A surface rich in both lysine and hydrophobic residues poses a double problem for a binder, which must cover the nonpolar groups without stranding the neighbouring charges away from water. The target in this case, a toxin from the Microgenomates group, presented such a surface, along with a strand whose backbone was open to hydrogen bonding. The binder was a nanobody. All structures and effects on binding described here came from a structure prediction model, not from laboratory measurement.

Target sequence: MKPVRFSEEKNAWLKVNRGIDFEEISKSIKKGKIVKVINHPNKKRYPKQRMFLVNSRNYIFIVPFIEESEYIFLKTIYPSRKYTKQYLKVRRILK

Starting nanobody sequence: EVQLLESGGGLVQPGGSLRLSCAASGFTISDNGMSWVRQAPGKGPEWVSAISAFFGSTDYADSVKGRFTISRDNSKNTLYLQMNSLRAEDTAVYYCAKGVGKPGSLLDYRGQGTLVTVSS

Predicted complex (target, then binder):
Amino acid sequence: MKPVRFSEEKNAWLKVNRGIDFEEISKSIKKGKIVKVINHPNKKRYPKQRMFLVNSRNYIFIVPFIEESEYIFLKTIYPSRKYTKQYLKVRRILK
Amino acid sequence: EVQLLESGGGLVQPGGSLRLSCAASGFTISDNGMSWVRQAPGKGPEWVSAISAFFGSTDYADSVKGRFTISRDNSKNTLYLQMNSLRAEDTAVYYCAKGVGKPGSLLDYRGQGTLVTVSS
Repeated sequence: MKPVRFSEEKNAWLKVNRGIDFEEISKSIKKGKIVKVINHPNKKRYPKQRMFLVNSRNYIFIVPFIEESEYIFLKTIYPSRKYTKQYLKVRRILK
Repeated sequence: EVQLLESGGGLVQPGGSLRLSCAASGFTISDNGMSWVRQAPGKGPEWVSAISAFFGSTDYADSVKGRFTISRDNSKNTLYLQMNSLRAEDTAVYYCAKGVGKPGSLLDYRGQGTLVTVSS
């Protein structure tokens, strides 16, 4: 598995301002919690970025990243109510 | 349109091995979690194994750990299940599915299945 890297300054900011950080996301990634990879919606501004949809704390976080030859660089983390509903909310199955 | 085609099932003796294949089209398997689910005659569906999107981390039901191996070939857009040390209780129709969730939710995104019969 390619090593995962990130900005330590951004990591500290995320912990204080969003209550989640790249260390927690990296642990979830190592536990196989990437649900999907999607293209960045703003391809004009961010043509090299794709996004992980990561399950952490039973919630989907969007994690934009760039794949380099020797590592994966994580850009930021933000929560997604839309993808949490789509990928994690269990529909009651009646037998 | 999403399509999944399972193959490689058959009749095998206890202790034998089989390799199942699942050819995917309409989506890129490495961008998605993928699963194997099985259904024995007269029983409900049982989750068997999953592989995560991108890095391909794997997980297994306790009943198959150490005997089954999930893998994929991204260049062929194909998912595999290597089944070793097969037992009579492994007899089932095996389905590949798009996603890593519970068996009921995976049934909406699965192929037609391939039958594995383990018998003397």

Residues are numbered sequentially along each chain, not by an antibody scheme. In the starting complex, the backbones of binder residues D31 and G33 in CDR1 and A53 in CDR2 hydrogen-bonded to those of target V37, V35 and I34, respectively. Binder F54 and F55 lay against hydrophobic side chains nearby. Each mutant was made from the current lead, initially this starting design, and compared with it.

With A53G, the binder was predicted to bind the target far less avidly. Besides making its backbone hydrogen bond, the alanine had rested against target I34 and K36, whereas the glycine mutant could not be placed reliably. Losing the methyl group probably removed close packing and also loosened CDR2. The alanine was retained.

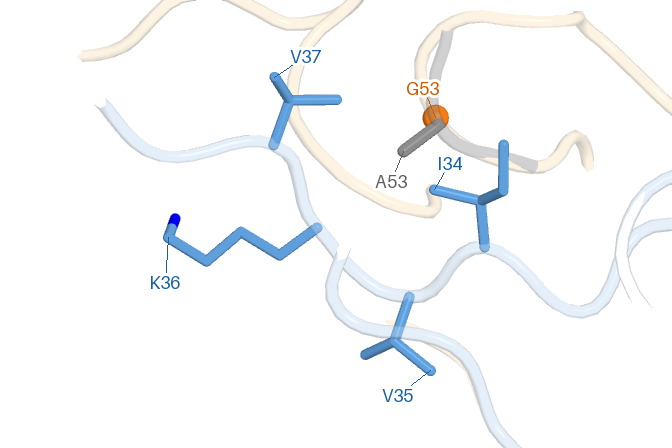
A53G laid onto the earlier pose, with the old side chain in gray, the new residue in orange and target I34, V35, K36 and V37 in blue. Only one of the repeated predictions is pictured each time, with dashes for its possible hydrogen bonds; the text follows the consensus of the predictions, so the two can differ.

Judged against the current lead, S52I conferred diminished binding in the model. This CDR2 serine had sat against target G32, and no dependable arrangement emerged with isoleucine. A glycine lets its partner approach the main chain closely, so there may have been little room for a larger, branched side chain. The mutation was set aside.

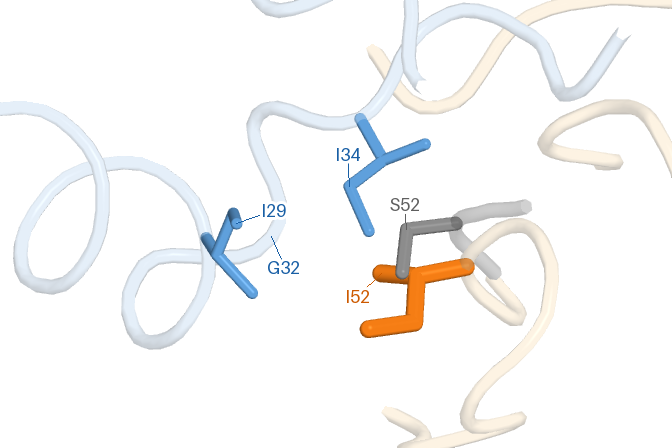
S52I beside target I29, G32 and I34.

The D108E mutant looked, by prediction, like neither a better nor a worse binder than the current lead. The aspartate in CDR3 had made no consistent contact with the target. In a shifted pose, the longer glutamate formed a salt bridge with target R91 and touched I93. Such an ion pair may repay little more than the cost of desolvating and ordering flexible side chains, and the lead kept D108.

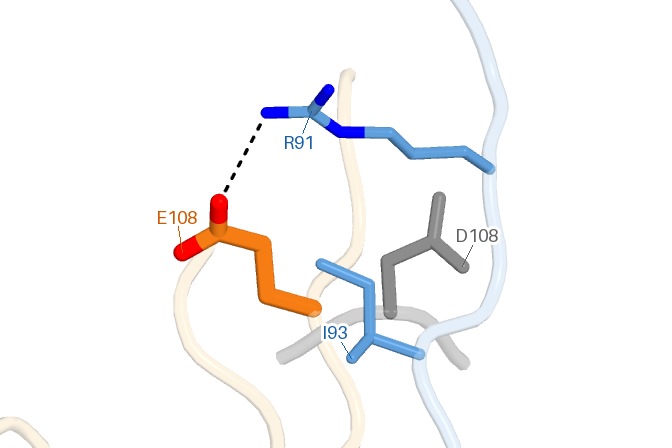
D108E with target R91 and I93, the old binder laid onto the new pose.

Once D31Y was introduced, the nanobody became a far weaker binder in the calculation. The aspartate had lain against target V37 while pairing with its backbone, but the tyrosine mutant had no well-defined position on the target. Either the bulk of the ring or the loss of negative charge could have been responsible. The lead was unchanged.

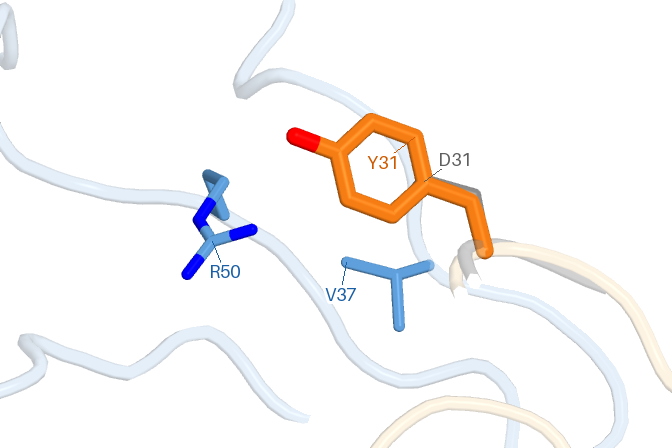
D31Y laid onto the earlier pose, near target V37 and R50.

With F55M, the binder was expected to hold the target much less avidly. The phenylalanine had covered a hydrophobic patch formed by target M1, I29, I34 and I72; with methionine, the geometry of the complex became uncertain. Since both residues are nonpolar, the patch apparently needed something more, perhaps the breadth and rigidity of a ring. F55 stayed.

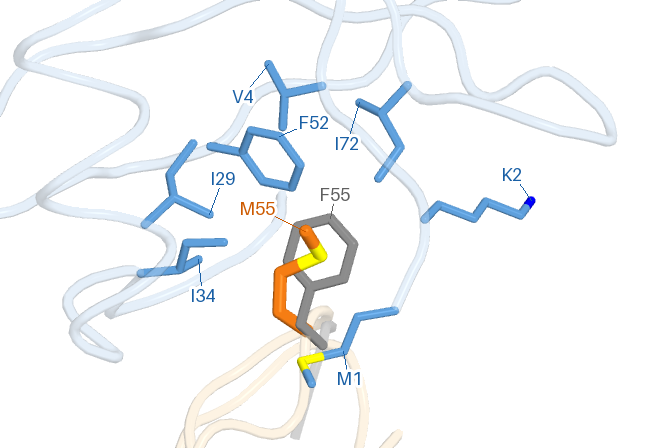
F55M among target residues including M1, V4, I29, I34 and I72.

Relative to the current lead, S57T conferred improved predicted binding. The CDR2 serine had only grazed target I29, K30 and G32, whereas threonine settled against G32 as the pose shifted. Threonine keeps the hydroxyl while adding a methyl group, which plausibly filled a loose spot at the end of the target helix, although the change of pose may also have contributed. This mutant became the current lead.

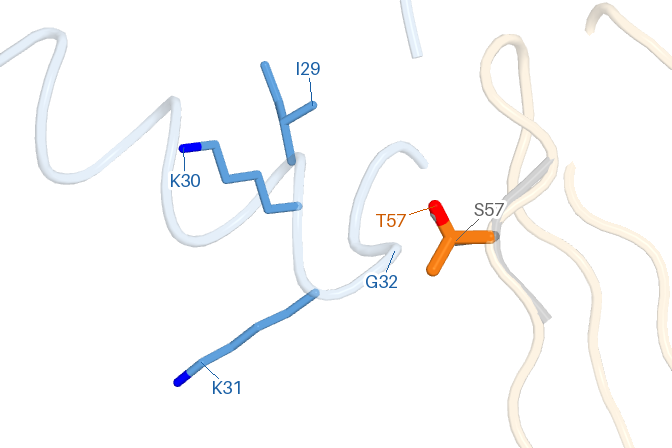
S57T alongside target I29, K30, K31 and G32.

In the model, the D31N mutant looked like a far worse binder than the current lead. The backbone pairing and packing with target V37 gave way to a complex that could not be assigned with confidence. Asparagine is almost the same size as aspartate, so bulk could hardly explain both this result and that of tyrosine. Their common feature was loss of the carboxylate, suggesting that charge mattered on this basic surface. D31 was kept.

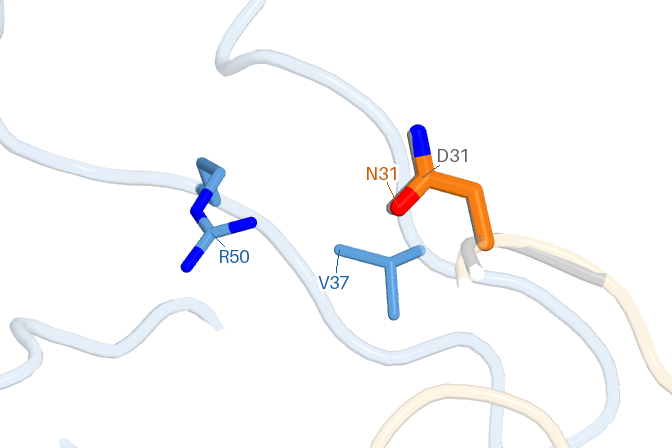
D31N laid onto the earlier pose, with target V37 and R50.

Once V100L was introduced, the nanobody became a much tighter binder by prediction. The CDR3 valine had touched target V35, and leucine preserved that contact while extending to target K33. The stem of a lysine is hydrocarbon and can serve as a packing surface, so the longer side chain probably buried more nonpolar area. The mutation joined S57T in the current lead.

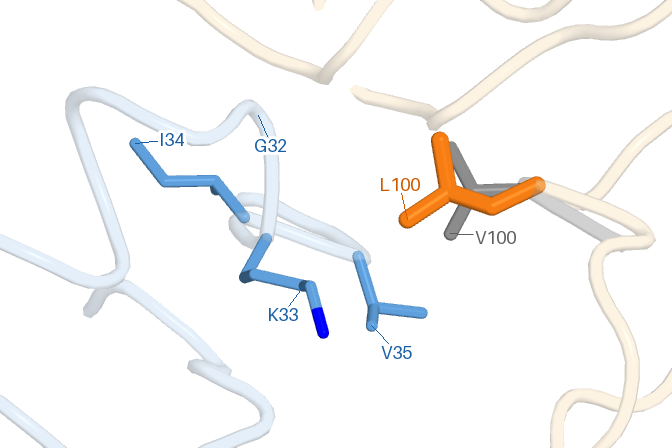
V100L with target G32, K33, I34 and V35.

With F54L, the model indicated less avid binding. The phenylalanine had occupied a pocket lined by target V37, F52, F65 and I72. Leucine touched all of these and I34 as well, while binder D31 gained a salt bridge with target R50 and binder T57 a hydrogen bond to the backbone of target I29. These contacts did not explain the loss, though leucine may have fitted the aromatic lining less well than a ring did. The mutation was not carried forward.

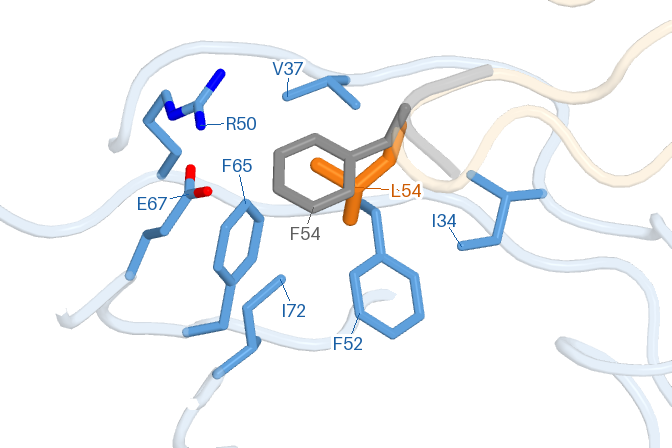
F54L among target residues including I34, V37, F52, F65 and I72.

Judged against the current lead, which now carried T57 and L100, A53G again conferred greatly diminished binding in the prediction. As before, alanine had engaged target I34 and K36, and glycine left the docking unresolved. The gains elsewhere evidently could not make up for the missing methyl group, and A53 remained.

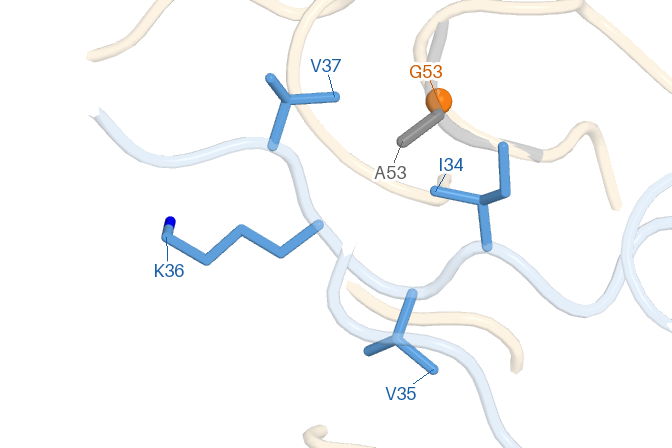
A53G laid onto the pose of its parent design, beside target I34, V35, K36 and V37.

The N32W mutant looked neither better nor worse than the current lead in computed binding. The CDR1 asparagine had hydrogen-bonded to target K36, whereas tryptophan lay against K36 and target Y87. Elsewhere, binder D31 lost its packing against target V37, and binder K98 was no longer close to the like charge of K36. Gains and losses may have roughly cancelled, and the tryptophan was not adopted.

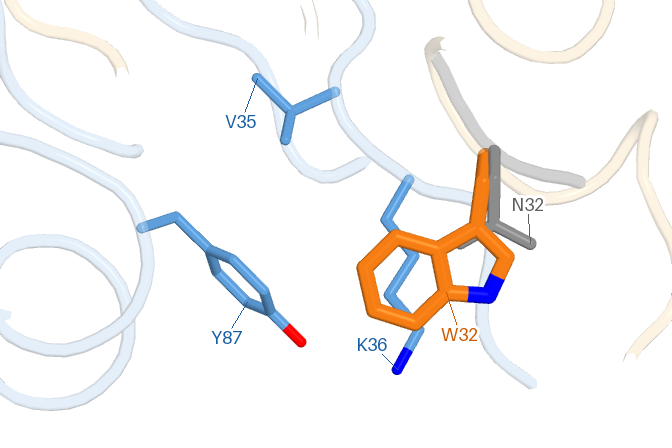
N32W with target V35, K36 and Y87.

Once F54E was introduced, the modelled binder became far weaker. Of the ring's former partners, glutamate kept only target F52. It formed a salt bridge with target R50 but also approached the negative charge of target E67. Binder F55 picked up contact with target F52, and binder D31 ceased to pack against target V37. The ion pair presumably could not pay for lost hydrophobic contact and a neighbouring like charge, so F54 stayed.

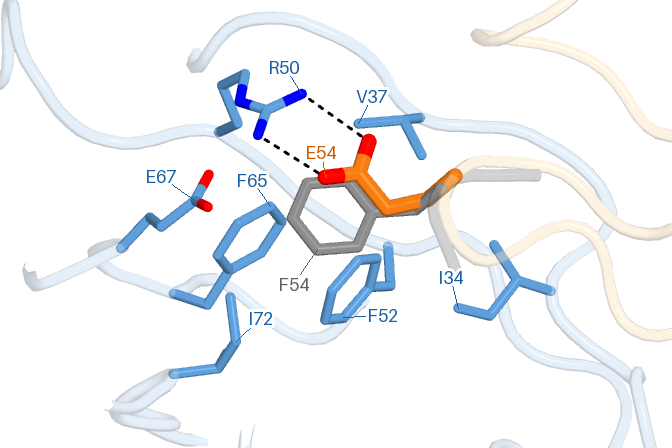
F54E among target residues including V37, R50, F52, F65 and E67.

With N32D, the binder was predicted to bind more avidly. The hydrogen bond to target K36 became a salt bridge, although binder D31 lost its packing against target V37. Aspartate offered a complementary charge with almost no change of shape, and it may also have eased the repulsion between target K36 and binder K98. The mutation was added to the current lead.

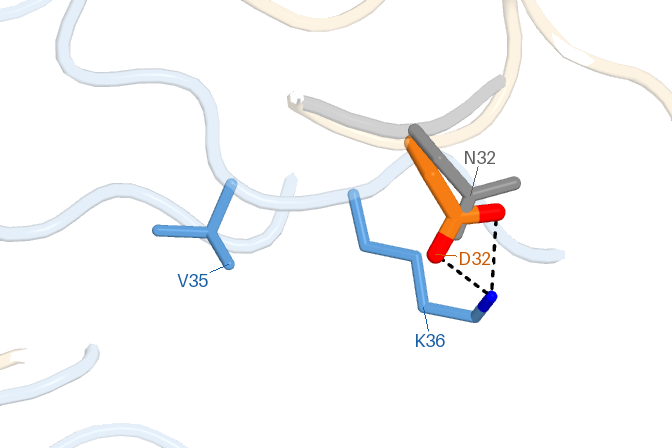
N32D beside target V35 and K36.

Compared with the current lead, A53Y conferred sharply diminished binding in the calculation. Where alanine had fitted against target I34 and K36, tyrosine yielded no credible bound arrangement. Taken with the glycine results, this suggested a space that suited a methyl group but could not admit a ring without parting the paired backbones. The alanine was again retained.

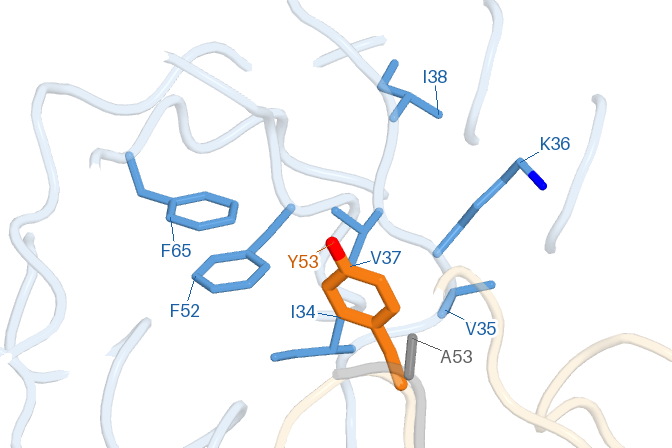
A53Y laid onto the earlier pose, with target I34 through I38, F52 and F65.

The S52K mutant looked like a far worse binder than the current lead in the prediction. Serine had lain close against target G32, and the lysine mutant found no settled placement. Like isoleucine, lysine probably crowded this close approach, and it also brought positive charge toward a lysine-rich stretch of the target. The lead kept S52.

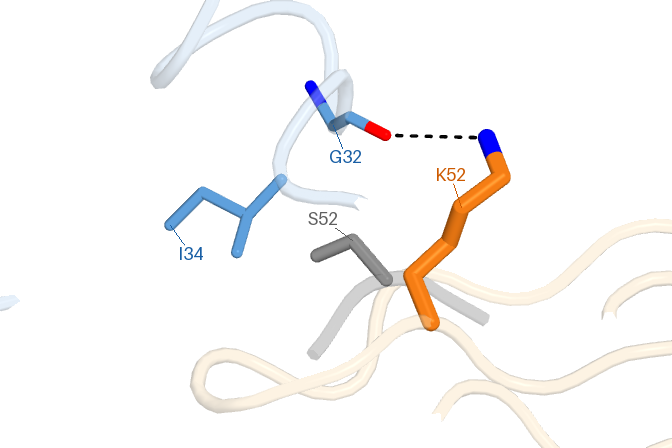
S52K next to target G32 and I34.

Once D31I was introduced, the nanobody was computed to be a much weaker binder. The backbone hydrogen bond with target V37 persisted, so the direct contacts did not account for the decline. Isoleucine did, however, remove the carboxylate, as tyrosine and asparagine had. Attraction to target R50 was a plausible common explanation, although that salt bridge appeared only in the F54L mutant. The aspartate stayed.

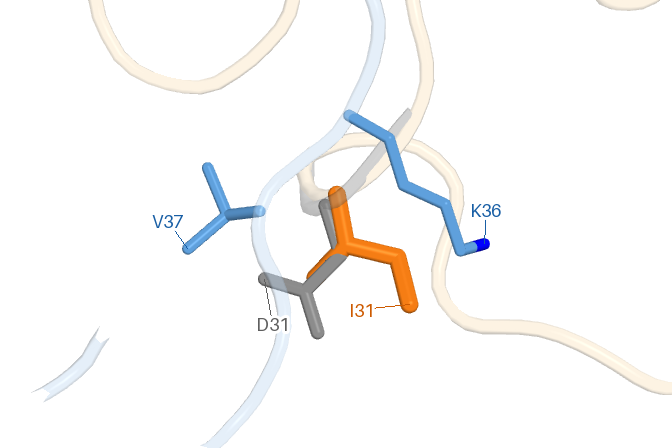
D31I with target K36 and V37.

The best design of the series combined N32D/S57T/V100L and was predicted to bind far better than the starting nanobody.

Final nanobody sequence: EVQLLESGGGLVQPGGSLRLSCAASGFTISDDGMSWVRQAPGKGPEWVSAISAFFGTTDYADSVKGRFTISRDNSKNTLYLQMNSLRAEDTAVYYCAKGLGKPGSLLDYRGQGTLVTVSS

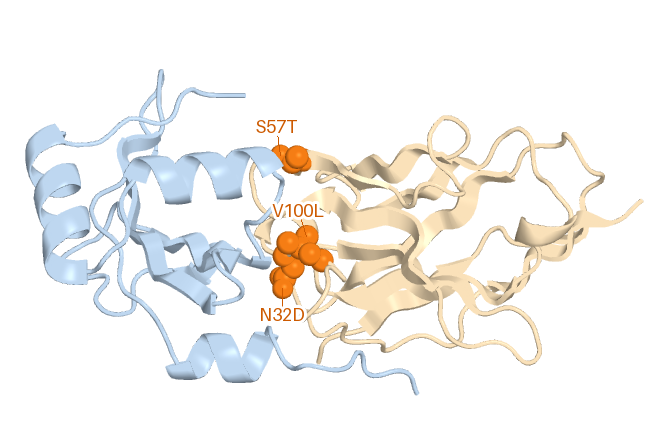
The whole final complex, with the target in pale blue, the binder in pale orange and the side chains changed by N32D/S57T/V100L as orange spheres.

In this confidently modelled complex, binder D31, G33 and A53 still paired with the target backbone between I34 and V37. CDR3 provided a further attachment, in which binder G104 and L106 made backbone hydrogen bonds with target K89 and Y87, and binder Y109 rested on target I93 and L94. No mutant tested the contribution of G104, L106 or Y109.

The predictions favored a binder that surrounded its backbone pairing with closely fitted nonpolar groups: phenylalanines at 54 and 55 for the target's hydrophobic surfaces, leucine at 100 across target K33 and V35, and threonine at 57 against target G32. They favored small residues where the chains ran close, serine at 52 and alanine at 53, and aspartates at 31 and 32 to complement the basic surface, although position 32 also tolerated tryptophan. The changes to avoid were removing the charge at 31, enlarging 52, either enlarging or trimming 53, and replacing the rings at 54 and 55 with aliphatic side chains or, at 54, with an acid.